Interviewer: The target is a YceI family protein from Atopomonas.

Target sequence: MRCWLALLLLLSFTAEARWYLDNESSRISFVTNHDTQRAEVGRFLKLHGLIEEAGQVLLRVELETVSSGHAQRDSILREQLFDIRRFPEARIVAELDITRFMPLADGAQQEVRLPIELTLLGRTLRLETELLVTRLDALRFQIVTLAPLVLPLQDLGLSATITALAEHGDVRNINLAVPVSAVLIFTRR

Starting minibinder: DKVLEKLFKKAQKAFKKNKENEDVRAFFQLFLIAYFLQGADEKELKKFYKAYKKFVKEEEKKQQ

Computed backbone of the complex, before any changes:
Amino acid sequence: MRCWLALLLLLSFTAEARWYLDNESSRISFVTNHDTQRAEVGRFLKLHGLIEEAGQVLLRVELETVSSGHAQRDSILREQLFDIRRFPEARIVAELDITRFMPLADGAQQEVRLPIELTLLGRTLRLETELLVTRLDALRFQIVTLAPLVLPLQDLGLSATITALAEHGDVRNINLAVPVSAVLIFTRR
Amino acid sequence: DKVLEKLFKKAQKAFKKNKENEDVRAFFQLFLIAYFLQGADEKELKKFYKAYKKFVKEEEKKQQ
Repeated sequence: MRCWLALLLLLSFTAEARWYLDNESSRISFVTNHDTQRAEVGRFLKLHGLIEEAGQVLLRVELETVSSGHAQRDSILREQLFDIRRFPEARIVAELDITRFMPLADGAQQEVRLPIELTLLGRTLRLETELLVTRLDALRFQIVTLAPLVLPLQDLGLSATITALAEHGDVRNINLAVPVSAVLIFTRR
Repeated sequence: DKVLEKLFKKAQKAFKKNKENEDVRAFFQLFLIAYFLQGADEKELKKFYKAYKKFVKEEEKKQQ
């Protein structure tokens, strides 16, 4: 009886096929500005990602790891934009049929339109993404944003503020869309 | 630019006085997006700050 339970546990460990995000090879990027003449690239230093064998995708971004190259700006973004005490992470959930890409030869790629659920600032949004999936080798996939993911500010709880802004001033030329790009490397384990 | 930095400090100070008001917080978050993420110029940020100040004043009147 006990030996069979130990064998079943060993079989469970050996049957698990999952794809894990390689944080060191992956990047999520956005544009940040120091002044009107200088645009810079910001990113997050800690990402966690998993694609399960059944196709469930979970990606987590530790928002406290925001890095714009300016420590004071990073502190303001953490505390006053993201409010990391209340909202420590961004989360992306999706369904990606990984078996669709298993037959790809090394270096082959395929475009995918993928609906995602993004949770950010305590709001959950459904967004469409345009992705390029590349089979790097037997153990690795690369997923990149073929088009930037554009974050709709009105759906992040800012619509009342956007309306109030229009009522109290002629604020033309402020772009209310935030483009985000990603390069994600997943490794089979 | 020093003018933009001064304007940012004014907006931040006004936020800190009202940080428990969720609408004021949302307005300041949008100001931060305009300032750090969108590269809004001095003219646009001044207009934004004026709209912000009017909004804060109206919210304070509602709480009387």

Designer: All structures and effects here come from a prediction model, so real binding may differ.

Interviewer: What does F15->W do in the binder's first helix?

Designer: Predicted binding is essentially unchanged. F15 only grazes the target's Q80, and the larger tryptophan rests against it, to no evident benefit. The starting design remains the current lead.

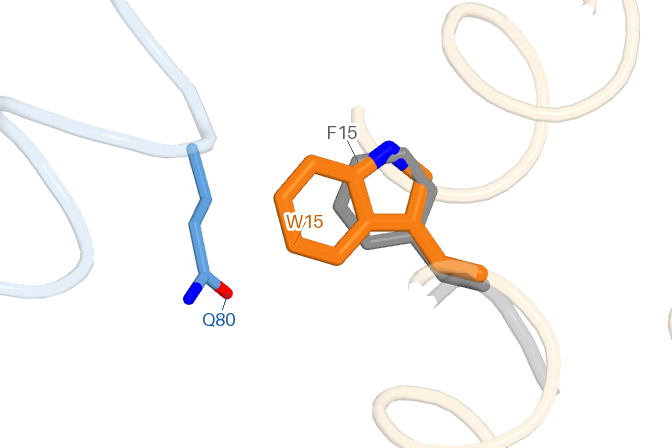
F15->W beside Q80, with the old side chain gray, the new one orange and target residues blue. In every panel, a dashed line is a polar contact in that particular model; some don't hold up in repeat predictions, and the text doesn't count them.

Interviewer: And D23->M, in the second helix?

Designer: It is predicted to be harmless, but is not kept. Aspartate hardly reaches the target's T161, whereas methionine lies against A160 and T161. The extra nonpolar contact makes little difference.

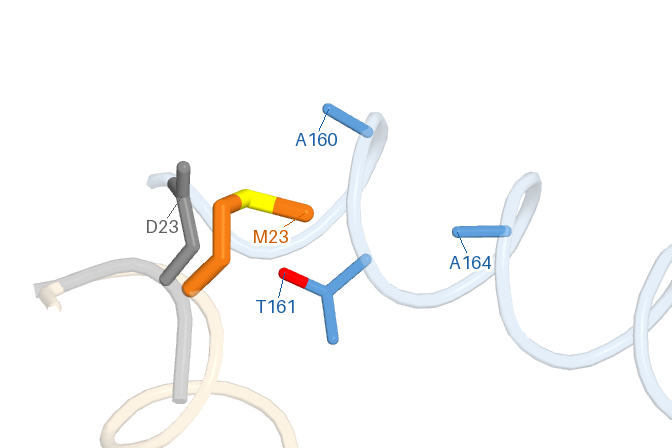
D23->M with the target's A160, T161 and A164.

Interviewer: What about L32->M + E58->P?

Designer: Computed binding goes down. Methionine keeps leucine's contacts with the target's Q80 and L81 but loses I76. Proline gives up a hydrogen bond to the target's H168 and may distort the binder's third helix. Either substitution could be responsible.

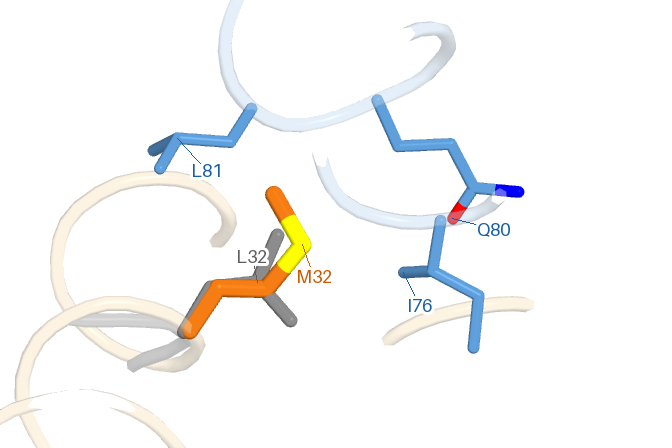
L32->M with the target's I76, Q80 and L81.

Interviewer: How does D23->E + F28->L fare?

Designer: The predicted effect is neutral, so the current lead stands. Glutamate, like aspartate, just brushes the target's T161. Leucine takes over phenylalanine's contact with the target's Q80, suggesting that an aromatic ring is optional there.

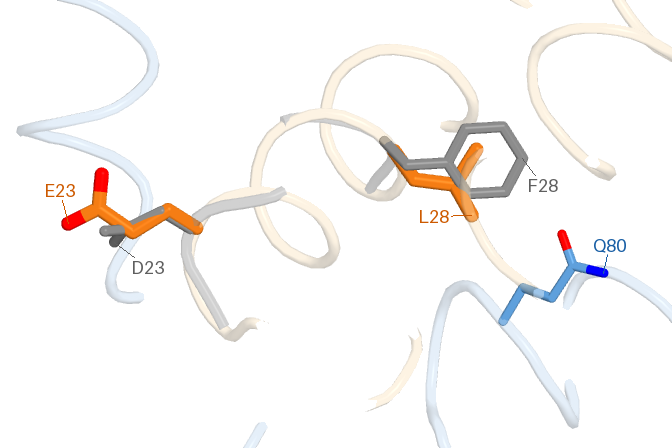
F28->L + D23->E, with the target's Q80.

Interviewer: Take Y35->R + L37->E, both in the second helix.

Designer: Predicted binding is much weaker, and the model cannot place the binder reliably. Y35 only skims the target's N33, but L37 sits against its strand residues F30, T32 and V178. A charge on that largely nonpolar surface is a plausible cause, though the arginine may contribute.

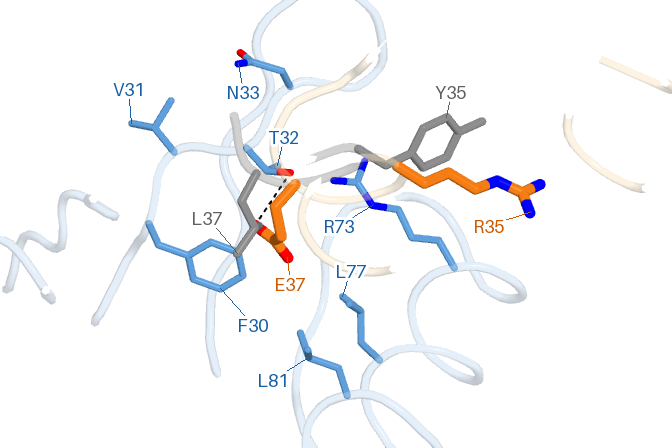
L37->E + Y35->R near the target's F30, T32 and N33.

Interviewer: What happens with F36->N + Q38->R?

Designer: This mutant is predicted to bind worse. Asparagine stays near the target's R73 but loses phenylalanine's packing with I76 and its backbone hydrogen bonds to T32 and N33. Arginine preserves glutamine's bond to the target's A177 backbone and adds contacts with N33 and L176. Losing the ring may outweigh those gains, but neither substitution is isolated.

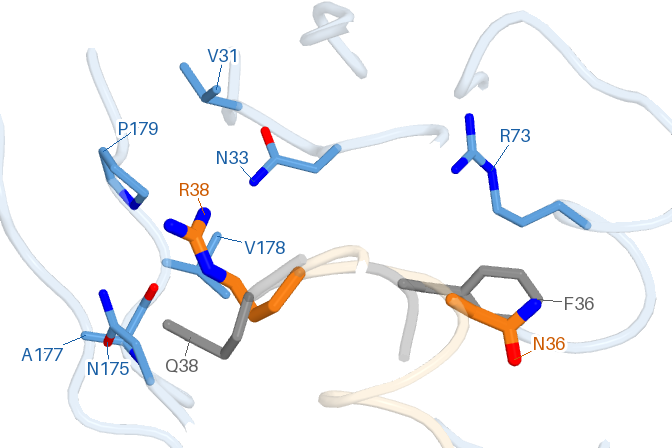
Q38->R + F36->N with the target's N33, R73, N175 and A177.

Interviewer: And Q38->N + K54->D?

Designer: Predicted binding is stronger, and this becomes the current lead. In the loop after the second helix, glutamine's hydrogen bond to the target's A177 backbone gives way to one from asparagine to the N175 backbone. In the third helix, aspartate touches the target's H168, as lysine does. The shorter amide may fit better, or the charge reversal may help; the credit cannot be divided.

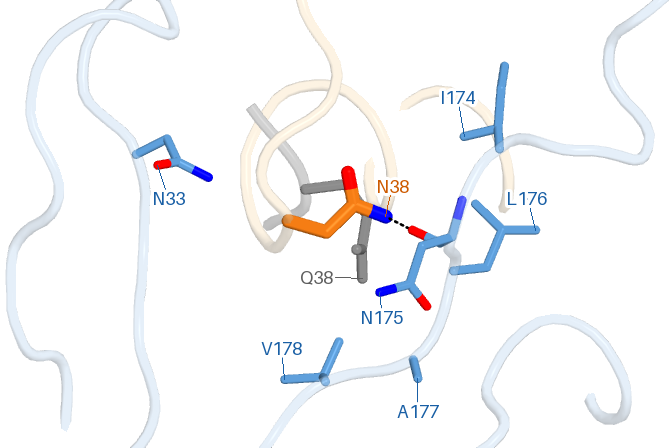
Q38->N with the target's N175, L176 and A177.

Interviewer: With those in place, what does A34->D do?

Designer: The predicted effect is strongly negative. Alanine lies at the fringe of the target's L176, and aspartate forms a salt bridge with the target's R172. Pulling a carboxylate out of water beside a nonpolar residue probably costs more than that bridge returns.

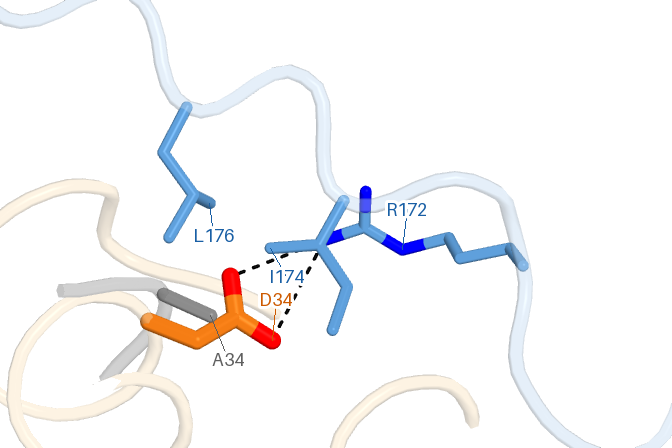
A34->D with the target's R172, I174 and L176.

Interviewer: What about its neighbor, I33->V?

Designer: It is predicted to be helpful, and joins the current lead. Isoleucine touches the target's L81, L153 and L176, while valine retains only L153. The contacts alone do not explain the gain; perhaps a smaller hydrophobic side chain lets the helix settle more comfortably.

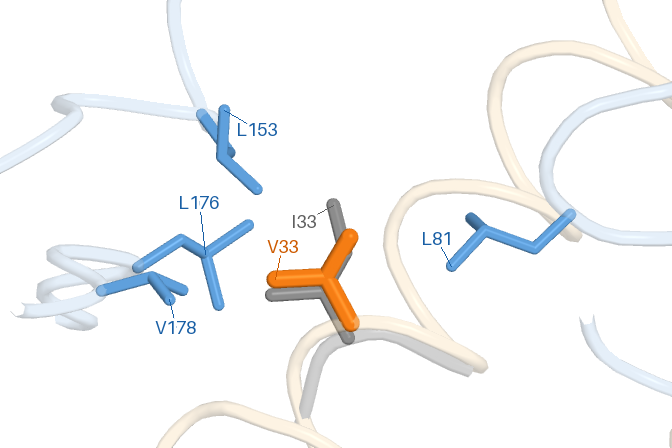
I33->V with the target's L81, L153, L176 and V178.

Interviewer: How does N38->K compare?

Designer: Computed binding holds steady, and asparagine stays. In the current lead, N38 hydrogen-bonds to the target's backbone at N175 and A177 and leans on L176. Lysine keeps just the N175 bond, so this position appears to accept different hydrogen-bond donors.

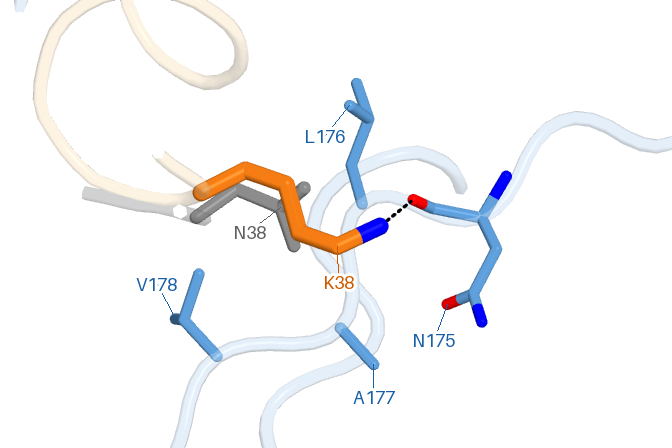
N38->K with the target's N175, L176 and A177.

Interviewer: And A26->V + F36->L?

Designer: Predicted binding is weaker. Valine extends alanine's contact with the target's L158 to G157 and T161. Leucine holds the target's I76 and L77 but loses phenylalanine's contacts with H34 and R73, and its backbone bond with N33. The ring's broader reach may matter, although valine could share the blame.

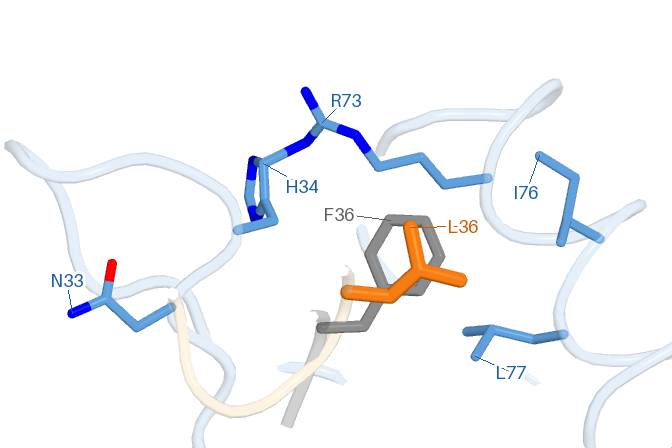
F36->L with the target's N33, H34, R73, I76 and L77.

Interviewer: What does D23->N do?

Designer: Computed binding goes down. Aspartate now rests on the target's A160, while asparagine merely grazes T161, and the binder's A26 and L37 lose the target's L158 and V178, respectively. Uncharged methionine is tolerated here in the starting design, so charge alone is a poor explanation, and the cause remains unclear.

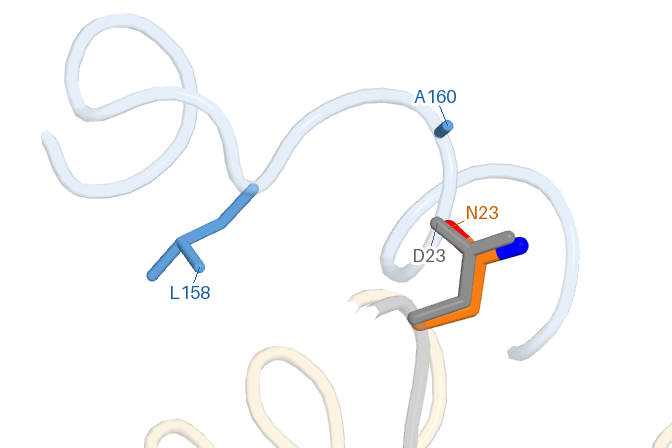
D23->N with the target's L158 and A160.

Interviewer: How about A26->V + F28->H?

Designer: The pair is predicted to be harmless, and the current lead stays. Valine again reaches the target's G157, L158 and T161, and histidine replaces phenylalanine's packing against the target's Q80 with a hydrogen bond. Valine's acceptability here points toward F36->L as the trouble in the earlier pair, unless histidine is compensating.

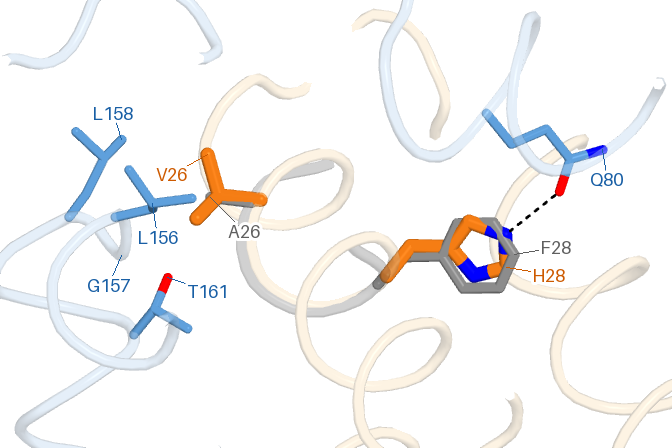
A26->V + F28->H with the target's Q80, G157, L158 and T161.

Interviewer: What comes of F8->K + L32->M?

Designer: The mutant is predicted to bind far worse. In the first helix, phenylalanine covers the target's I76, whereas lysine leaves it and hardly reaches Q80. Methionine keeps the target's L81 but loses Q80. Uncovering a hydrophobic patch could be costly, but L32->M appears in another weakened mutant too, so both are suspect.

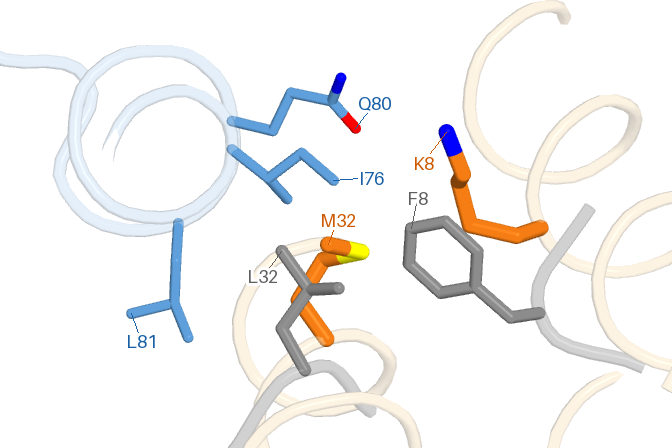
L32->M + F8->K with the target's I76, Q80 and L81.

Interviewer: And Q12->N + Q29->G?

Designer: Computed binding drops sharply, with no dependable arrangement of the complex. In the current lead, Q12 hydrogen-bonds to the target's Q80, and Q29 both lies against the target's L81 and bonds to its backbone. Asparagine may be too short, while glycine removes the side chain and can loosen a helix. Their separate effects are unknown.

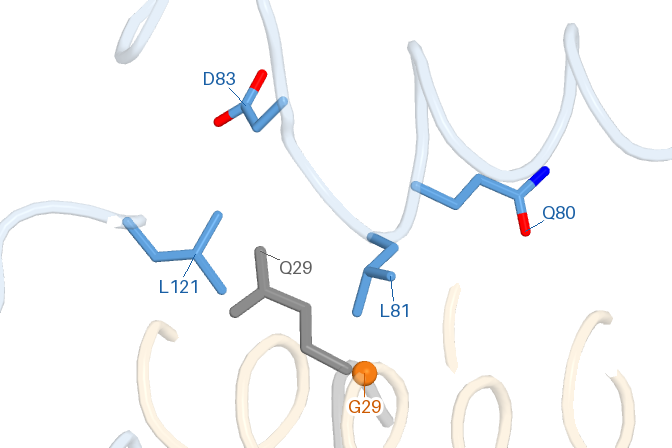
Q29->G with the target's Q80, L81, D83 and L121.

Interviewer: What about R25->Q + A26->K?

Designer: Predicted binding is far weaker. Glutamine loses arginine's salt bridge to the target's D83, and the binder's E22 loses its bridge to R86. Lysine still touches the target's L158, as alanine does, but brings positive charge near R123. Lost attraction and new repulsion may both contribute.

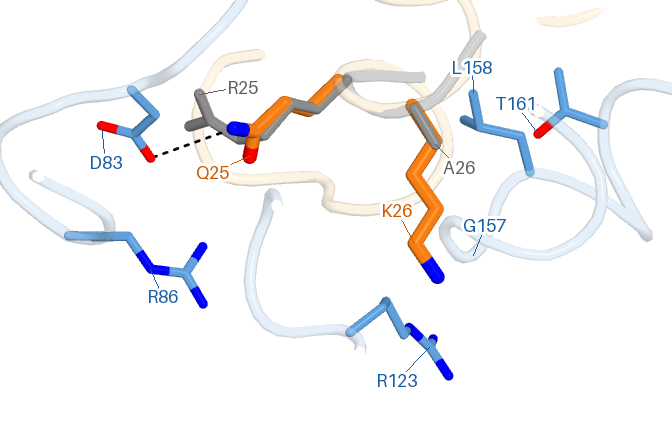
A26->K + R25->Q with the target's D83, R86, R123 and L158.

Interviewer: Which design comes out best overall?

Designer: The one carrying I33->V + Q38->N + K54->D. It is predicted to bind far better than the starting design, with a confidently modelled interface.

Final sequence: DKVLEKLFKKAQKAFKKNKENEDVRAFFQLFLVAYFLNGADEKELKKFYKAYKDFVKEEEKKQQ

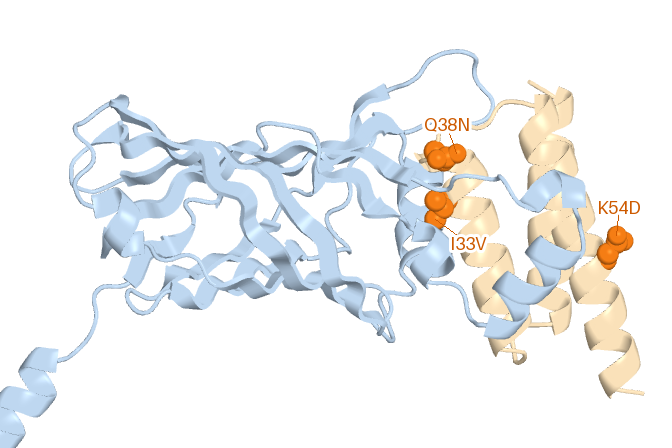
The final complex, with the target pale blue, the binder pale orange and the side chains that differ from the start as orange spheres.

Interviewer: So what does this target want from a binder?

Designer: The predictions favor a largely hydrophobic face centered on the second helix. That means leucine at binder position 37 against the target's F30, T32 and V178, phenylalanine at 36 across H34, R73, I76 and L77, and compact valine at 33 against L153. F8 over the target's I76 and L32 beside L81 also look worth keeping, though the evidence for all but valine comes from paired substitutions.

Around that face, they favor the binder's Q12 and Q29 bonding to the target's Q80 and L81, R25 near D83, and a hydrogen-bond donor at 38 facing the N175 backbone. Aspartate at 54 accompanies a predicted gain, and positions 15 and 28 seem permissive.

They disfavor aspartate at 34, asparagine at 23 and, less certainly, charge at 8, 26 or 37, smaller residues at 36, and glycine or proline within the helices. More contact is no guarantee: here a new salt bridge comes with much weaker predicted binding, while trimming a side chain strengthens it.